# Side-chain replacements in a minibinder against a bacterial DUF86 domain-containing protein

The target was a bacterial DUF86 domain-containing protein.

Target sequence: MQPDQRDAAYLWDMLDSARAVKQLSSGLDFTQYSNDRRTQLAVERSLEIIGEAAGRVSASFRSDHPEIPWRQIIGQRNVLIHEYGEIKQERIWKAVRDNIPQLVELLKPHV

Starting binder sequence: MKKLTLKELFDKLDEAFPNDAFGQSLILDELIDKGVIKNMKAGDELSEDDIEYFKKALEEYVKEYKKEQQ

The predicted pose of the binder on its target:
């Protein structure tokens, strides 16, 4: 199977997971999120899937779509898997609030 | 600077990359790769060498970020 033919599946994984993050975080503030370990684990996994799938999208597609911040999306996965003690969830929440809604809109045309 | 905690490092990133956590991921990934950030608590202090590395890296990434914000 050719790598470029798999892009559709990876893009779908990114969009599905980004939508899941939006849904999981909907109506919460950080205090609620920080006290909800179940939601934290689901958000963490969803962001991990987004970064992994982004890394598997073909170089050709990524080059053709520079409006999507590929390097930053892939890099956030590495940031996620490291421990910074008590501020990890604050950093995750910033990504959820700052970047995820726009990522959903950027991915929609390609899925 | 003679002292910098992990929390203060993140505060500086928020000042430099306001409302853009994905934008911070590039410098954070480098800092993790170089061992500047590791399993630390918010109040833990960076070494003098790590502070120097962070300041240099921040300056470079801020220049690149501002170019992209045209």
């Amino acid at each position: 199977m050719q790598p470029d033919q798999r892009d559709a599946a990876y893009l779908w994984d990114m969009l599905d997971s980004a939508r899941a993050v939006k849904q999981l975080s909907s109506g919460l503030d950080f205090t609620q999120y920080s006290n909800d370990r179940r939601t934290q684990l689901a958000v963490e996994r969803s962001l991990e899937i987004i970064g992994e799938a982004a890394g598997r999208v073909s170089a050709s597609f990524r080059s053709d779509h520079p409006e999507i911040p590929w390097r930053q999306i892939i890099g956030q996965r590495n940031v996620l898997i490291h421990e910074y003690g008590e501020i990890k969830q604050e950093r995750i929440w910033k990504a959820v609030r700052d970047n995820i809604p726009q990522l959903v809109e950027l991915l929609k045309p390609h899925v | 600077m003679k002292k910098l905690t992990l929390k203060e490092l993140f505060d500086k990133l928020d000042e430099a990359f306001p409302n853009d956590a994905f934008g911070q991921s590039l410098i954070l990934d480098e800092l993790i790769d170089k061992g500047v950030i590791k399993n630390m608590k918010a109040g833990d202090e960076l070494s003098e060498d790590d502070i120097e590395y962070f300041k240099k890296a921040l300056e470079e990434y801020v220049k690149e970020y501002k170019k992209e914000q045209q």

All structures and changes in binding described here were computed, and none was confirmed by measurement.

Step 1. Phe10Asn replaced a ring in the binder's first helix that lay against target Tyr84, Ile87 and Arg91. With this replacement, predicted binding came out about equal to that of the starting design, which was retained. Asn10 hydrogen-bonded to target Arg91, while binder Asp14 lost its salt bridge to that arginine. The new bond and small gains along the second helix may have offset the lost contacts.

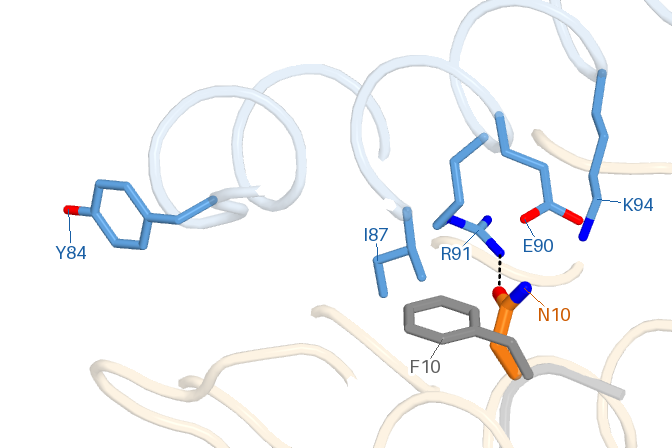
Phe10Asn beside target Tyr84, Ile87 and Arg91, with the old side chain in gray, the new one in orange and target residues in blue. In every panel, a dashed line is a polar contact in that particular model; the text follows the consensus of the predictions, so the two can differ.

Step 2. Ile32Leu altered a residue of the binder's second helix that touched target Val79, His82 and Tyr84. The computed verdict was improved binding, and the replacement was carried forward. Leu32 met the same residues, so the contacts did not explain the gain. Leucine's greater preference for helices may have contributed.

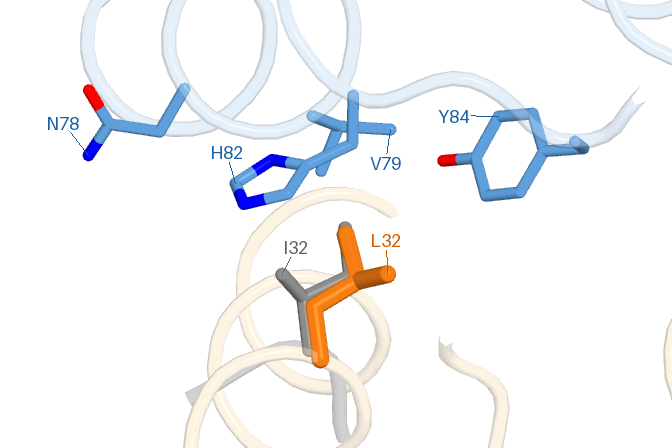
Ile32Leu with target Asn78, Val79, His82 and Tyr84.

Step 3. Phe22Glu + Lys38Ala changed two binder positions. Phe22, in the second helix, rested against target Ile73, Gln76, Ala95 and Asn99 and bonded to Asn99 through its backbone, whereas the loop residue Lys38 had no lasting target contact. The pair was predicted to weaken binding greatly and was discarded. No reliable bound arrangement emerged. Placing a charge in a partly nonpolar site was the likelier cause, although neither replacement was tried alone.

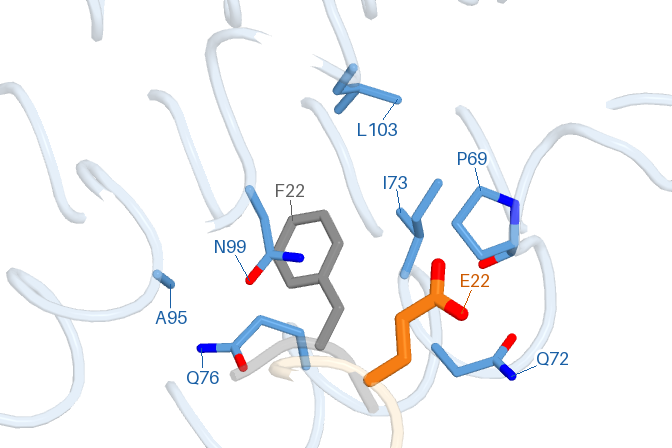
Phe22Glu, laid onto the earlier design's pose, among target Ile73, Gln76, Ala95, Asn99 and Leu103.

Step 4. Asn19His changed a binder loop residue that only grazed target Lys94 and Asp98. With histidine there, modelled binding came out weaker than for the best design so far, and Asn19 stayed. His19 leaned on target Asp98, but hydrogen bonds from the backbone of binder Asp20 to that residue, and from binder Glu68 to target Gln72, disappeared. The larger ring may have shifted the loop unfavorably.

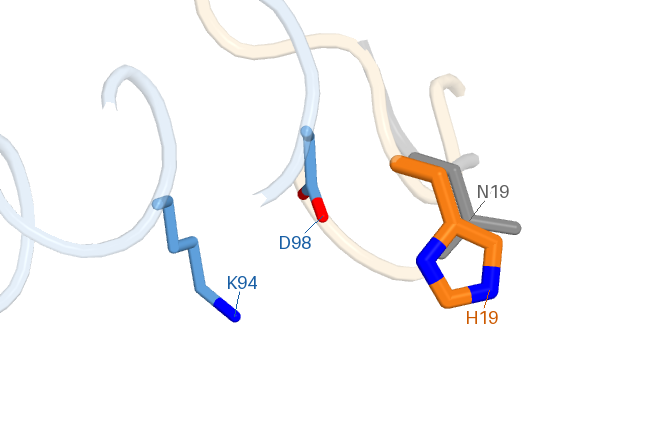
Asn19His next to target Lys94 and Asp98.

Step 5. Ala21Thr enlarged a residue at the start of the binder's second helix, which touched target Lys94 and Ala95 and made a backbone hydrogen bond to Asn99. The predicted verdict was worsened binding, so alanine was kept. Thr21 preserved that bond but contacted target Arg91 and Ala95, and the salt bridge of binder Asp14 moved from target Arg91 to Lys94. A branched side chain was probably too bulky for so close an approach.

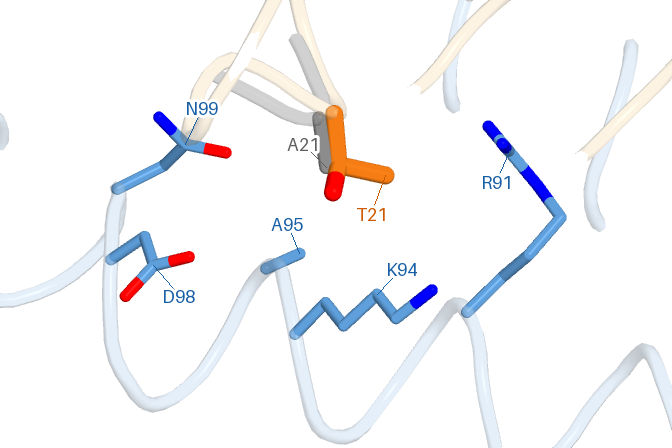
Ala21Thr with target Arg91, Lys94, Ala95 and Asn99.

Step 6. Asp14Ala removed a carboxylate from the binder's first helix, where it paired with target Arg91 and lay against Lys94. The replacement greatly weakened predicted binding and was dropped. The binder could no longer be placed with confidence. Since the bridge to target Arg91 had been lost without net cost in step 1, what mattered may have been a negative charge near both basic residues, more than one particular pairing.

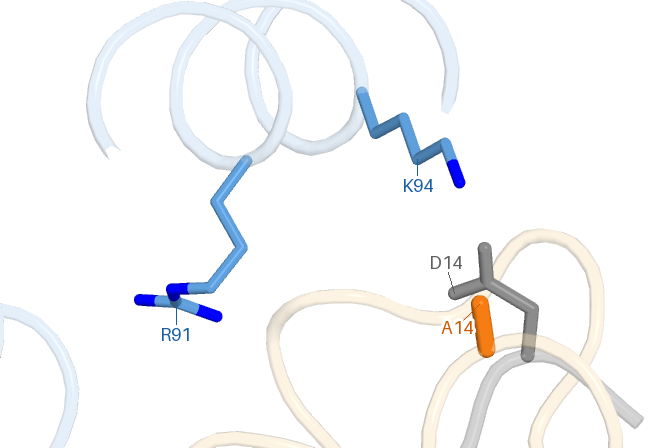
Asp14Ala beside target Arg91 and Lys94.

Step 7. Gly23Tyr added a large ring where the binder's second helix scarcely reached target Gln72. With tyrosine, computed binding came out weaker than for the best design so far, and glycine remained. Tyr23 still made only marginal contact, while binder Leu32 lost touch with target Tyr84 and binder Asp20 lost its backbone bond to target Asp98. Despite some gains elsewhere, the added bulk seemed to disturb the fit.

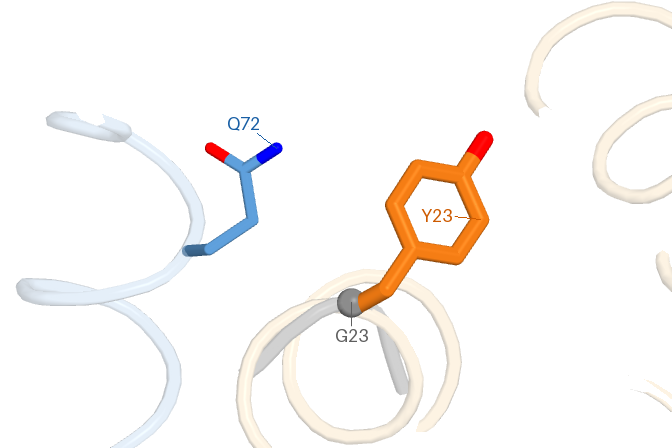
Gly23Tyr near target Gln72.

Step 8. Lys7Arg exchanged basic residues in the binder's first helix, where lysine only brushed target Ile87 and Glu90. The verdict on modelled binding was an improvement, and Arg7 joined Leu32 in the design. The arginine formed a salt bridge with target Glu90, and the backbone of binder Ala42 gained a hydrogen bond to target Glu86. Arginine's longer reach and broad charged group probably made the acidic patch easier to engage.

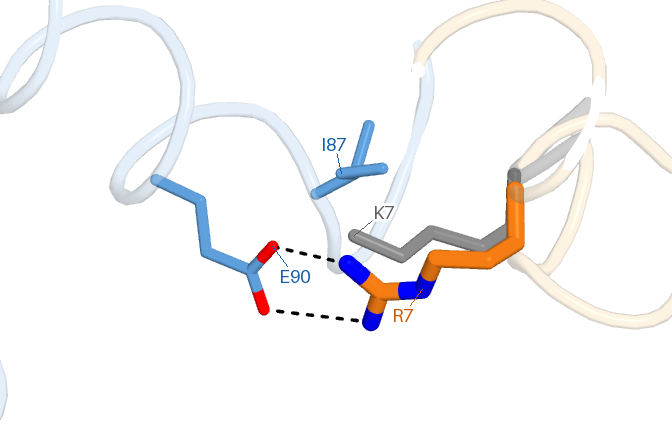
Lys7Arg with target Ile87 and Glu90.

Step 9. Asp29Asn neutralized a residue of the binder's second helix that touched and hydrogen-bonded to target Asn78. The replacement strengthened predicted binding and was adopted. Asn29 kept those contacts and added a hydrogen bond to the backbone of target Gly75, while binder Arg7 gained a salt bridge to target Glu86. Unlike a carboxylate, an amide can donate a hydrogen bond to a backbone carbonyl, which plausibly explained the gain.

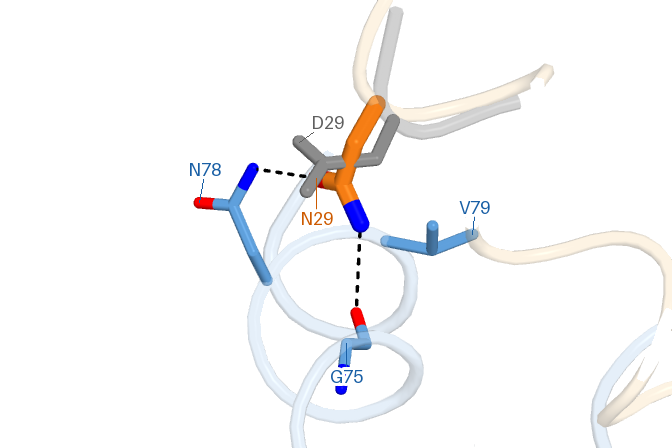
Asp29Asn beside target Gly75, Asn78 and Val79.

Step 10. Phe10Val put a small branched side chain in place of the binder ring that covered target Tyr84, Ile87 and Arg91. With valine, predicted binding came out far weaker than for the best design so far, and the variant was set aside. Of those partners, Val10 reached only Arg91. It apparently gave up the ring's packing without the compensating hydrogen bond that asparagine had offered.

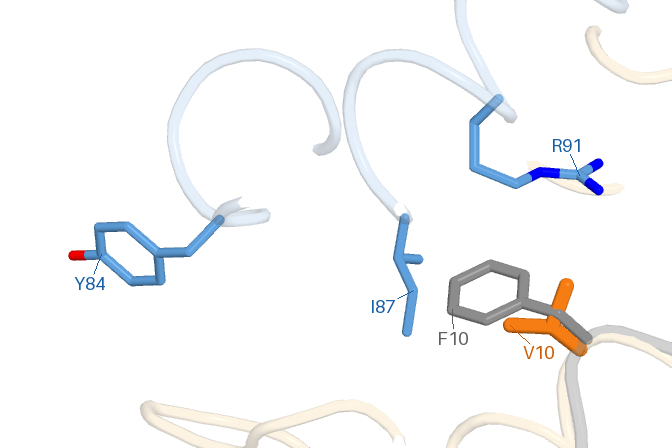
Phe10Val with target Tyr84, Ile87 and Arg91.

Step 11. Phe10Leu placed a longer aliphatic residue at the same binder site, where phenylalanine met target Tyr84, Ile87 and Arg91. The computed verdict was much worse binding, and Phe10 stayed. Leu10 touched target Ile87 and Arg91 but missed Tyr84, and binder Arg7 lost its bridge to target Glu86. Hydrophobicity alone thus appeared to be no substitute for the ring's size and flat shape.

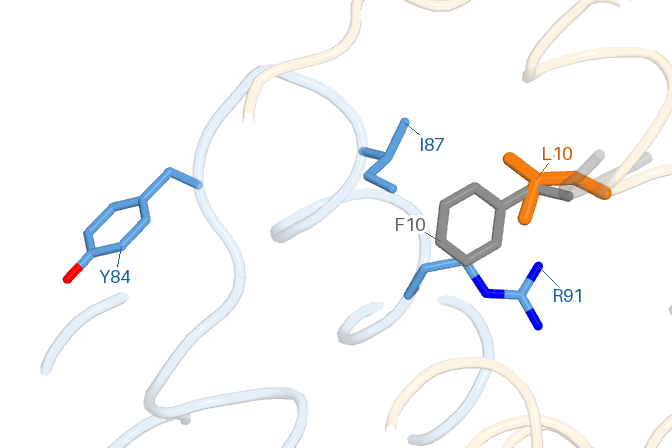
Phe10Leu with target Tyr84, Ile87 and Arg91.

Step 12. Asp20Glu lengthened a binder loop residue that hydrogen-bonded to target Asn99 and, through its backbone, to Asp98. The replacement sharply weakened modelled binding and was not kept. Glu20 made neither bond and hardly reached target Asn99. Because the charge was unchanged, the loss suggested that this loop depended on the shorter geometry of aspartate.

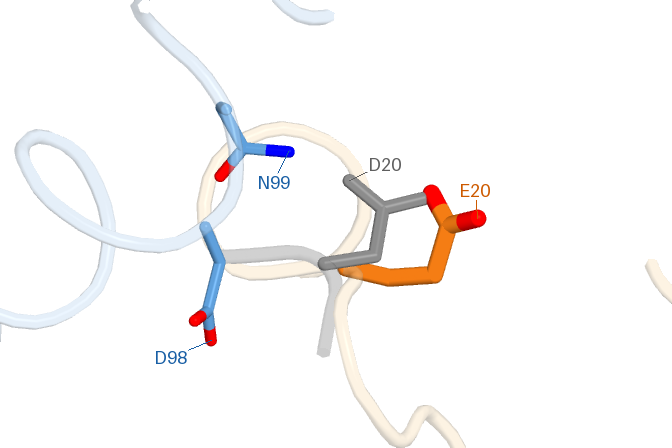
Asp20Glu next to target Asp98 and Asn99.

Step 13. Asp20Thr + Gly23Asn replaced both the binder aspartate bonded to target Asp98 and Asn99 and the glycine that skirted target Gln72. With this pair, predicted binding came out far weaker than for the best design so far, and both were rejected. The modelled complex was too uncertain for contacts to be assigned. Each position had already proved sensitive on its own, so either replacement, or both, could have been responsible.

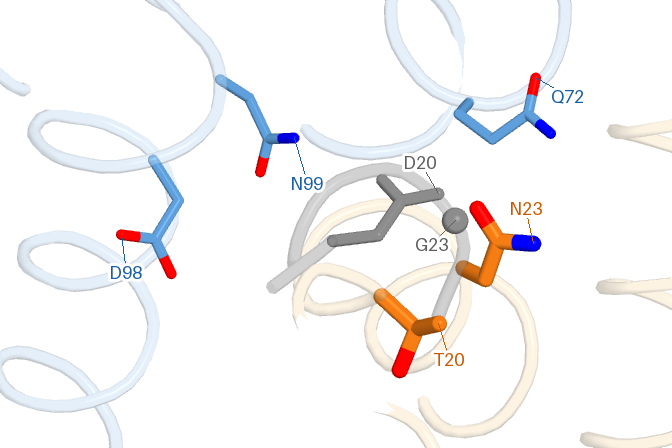
Asp20Thr + Gly23Asn with target Gln72, Asp98 and Asn99.

Step 14. Phe22Met + Ser25Asn altered the binder's second helix. Phe22 sat against target Ile73, Gln76, Ala95 and Asn99, while Ser25 touched target Gly75 and Gln76 and bonded to the backbone of Gln72. The predicted verdict was roughly steady binding, and the pair was not adopted. Met22 retained target Ala95 and Asn99 but lost Ile73 and Gln76. Asn25 kept the backbone bond, added one to target Gln76 and reached Val79. Gains at one position may have balanced losses at the other.

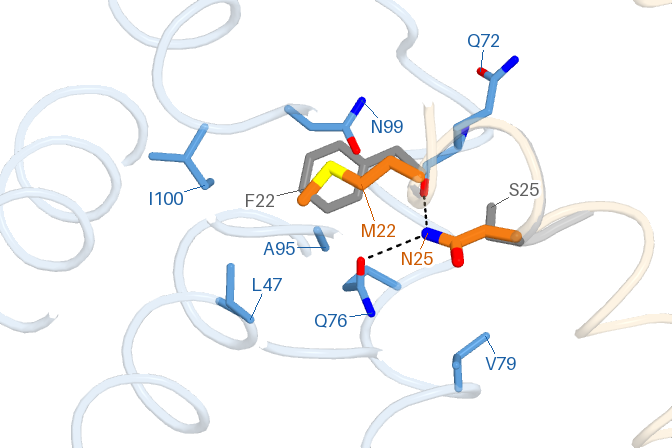
Phe22Met + Ser25Asn among target Gln72, Gln76, Val79, Ala95 and Asn99.

Step 15. Leu6Tyr + Phe10Asn changed neighboring turns of the binder's first helix, where both old residues touched target Tyr84 and Ile87, and Phe10 also met target Arg91. The pair strengthened computed binding and was carried forward. Tyr6 lay against target Glu83 and Ile87 and hydrogen-bonded to Glu83 and Arg91. Asn10 also bonded to that arginine, which again lost its bridge to binder Asp14. Phe10Asn had been neutral in an earlier background, pointing to the tyrosine or a shared polar network, but Leu6Tyr was never tried alone.

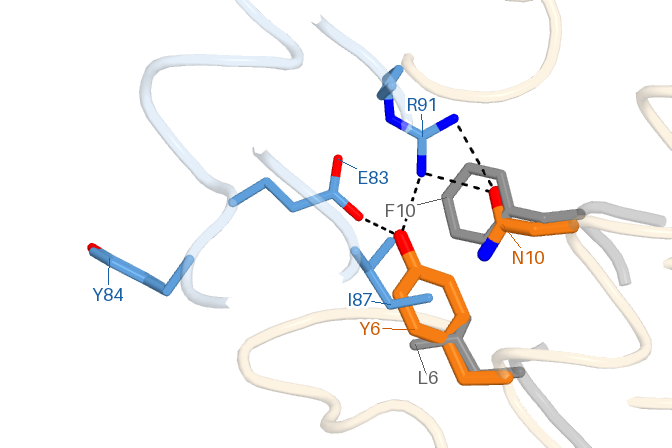
Leu6Tyr + Phe10Asn with target Glu83, Tyr84, Ile87 and Arg91.

Step 16. Tyr6Phe + Asn10Gly removed the binder hydroxyl bonded to target Glu83 and Arg91, together with the amide bonded to Arg91. With both changes, modelled binding came out far weaker than for the best design so far, and neither was kept. Phe6 contacted only target Ile87, and Gly10 scarcely met target Arg91, although binder Gln24 gained a bond to it. The missing polar groups and glycine's tendency to loosen helices were both plausible causes, which this step could not separate.

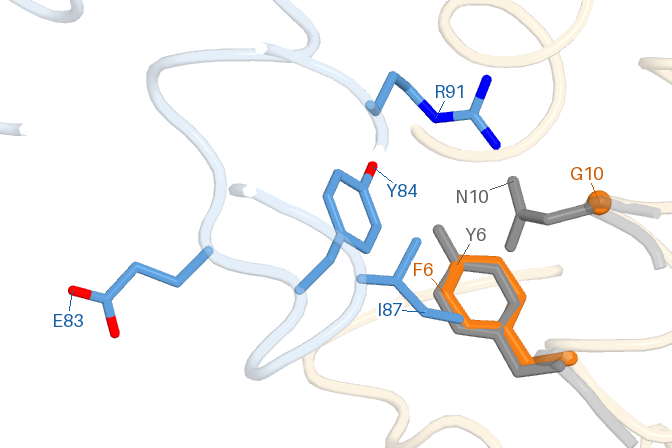
Tyr6Phe + Asn10Gly with target Glu83, Tyr84, Ile87 and Arg91.

Step 17. Tyr6Leu + Asn29Pro replaced the binder tyrosine that engaged target Glu83, Ile87 and Arg91 and the asparagine bonded to target Gly75 and Asn78. The computed verdict was greatly worsened binding, and the pair was discarded. No dependable model of the complex was obtained. Neither new side chain could form hydrogen bonds, and proline may also have distorted the second helix, but their separate effects were unknown.

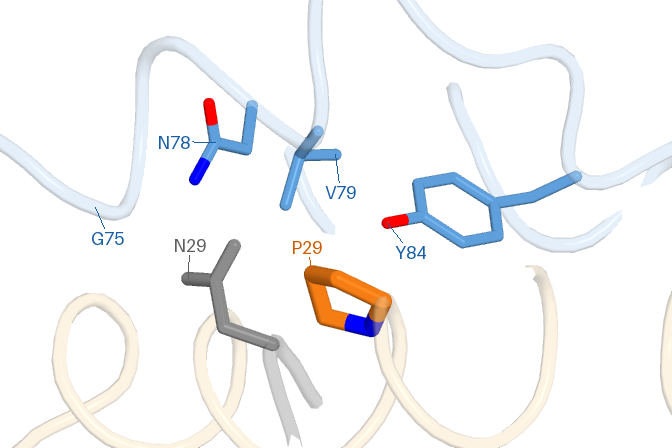
Asn29Pro near target Gly75, Asn78, Val79 and Tyr84.

Step 18. Asn29Ser shortened the binder residue that hydrogen-bonded to target Asn78 and the backbone of Gly75. The replacement greatly weakened predicted binding, so Asn29 remained. Ser29 still bonded to target Asn78 but merely touched Gly75. Farther away, binder Tyr6 and Asp20 lost their bonds to target Arg91 and Asn99, respectively. Serine was probably too short to bond to both of asparagine's partners.

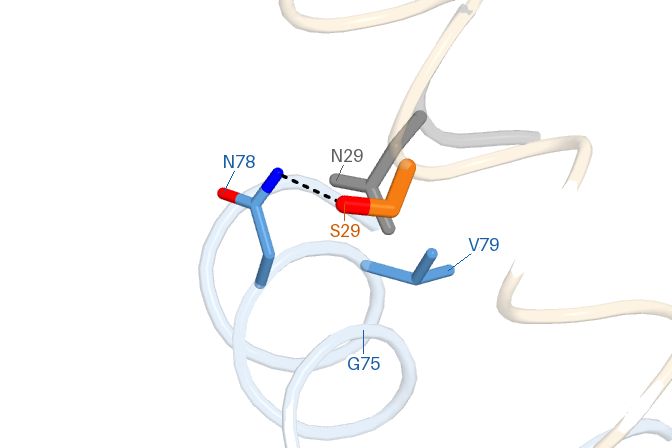
Asn29Ser beside target Gly75, Asn78 and Val79.

Step 19. Arg7Lys restored the original residue where the binder's arginine formed salt bridges with target Glu86 and Glu90. With lysine, predicted binding came out weaker than for the best design so far, and arginine was retained. Lys7 formed neither bridge and only grazed target Glu90. As in step 8, reach and shape seemed to matter beyond positive charge alone.

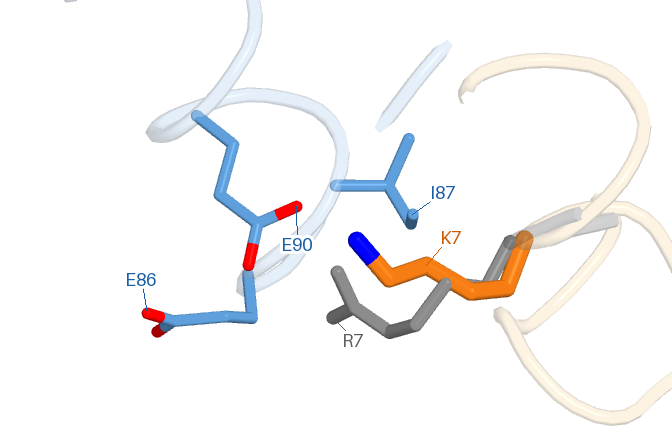
Arg7Lys with target Glu86, Ile87 and Glu90.

The best design overall came from step 15 and carried Leu6Tyr + Lys7Arg + Phe10Asn + Asp29Asn + Ile32Leu. Its interface was modelled with confidence, and its predicted binding was far stronger than that of the starting design.

Final binder sequence: MKKLTYRELNDKLDEAFPNDAFGQSLILNELLDKGVIKNMKAGDELSEDDIEYFKKALEEYVKEYKKEQQ

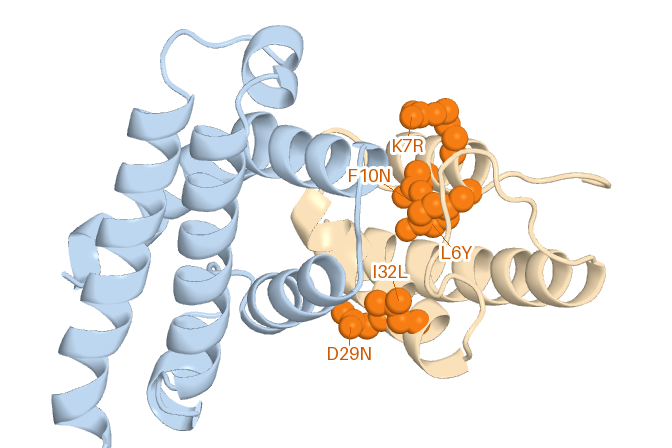
The whole final complex, with the target in pale blue, the binder in pale orange and side chains that differ from the start as orange spheres.

Taken together, the predictions favored a binder whose first helix answered the target's charged residues with well-placed polar groups. These were Tyr6 and Asn10 together around target Glu83 and Arg91, Arg7 against target Glu86 and Glu90, and the acidic Asp14 near target Arg91 and Lys94. In the following loop, they favored the short Asp20 beside target Asn99. Along the binder's second helix, they favored small residues at positions 21 and 23, a large nonpolar residue at 22 against target Ile73 and Ala95, an amide at 29 linking target Gly75 and Asn78, and leucine at 32 against target Val79 and His82.

The predictions argued against valine or leucine at binder position 10, lysine at 7, loss of the acid at 14, added bulk at 19, 20, 21 or 23, and aspartate or serine at 29. Glycine at 10, glutamate at 22 and proline at 29 also appeared best avoided, although each was examined only alongside another replacement.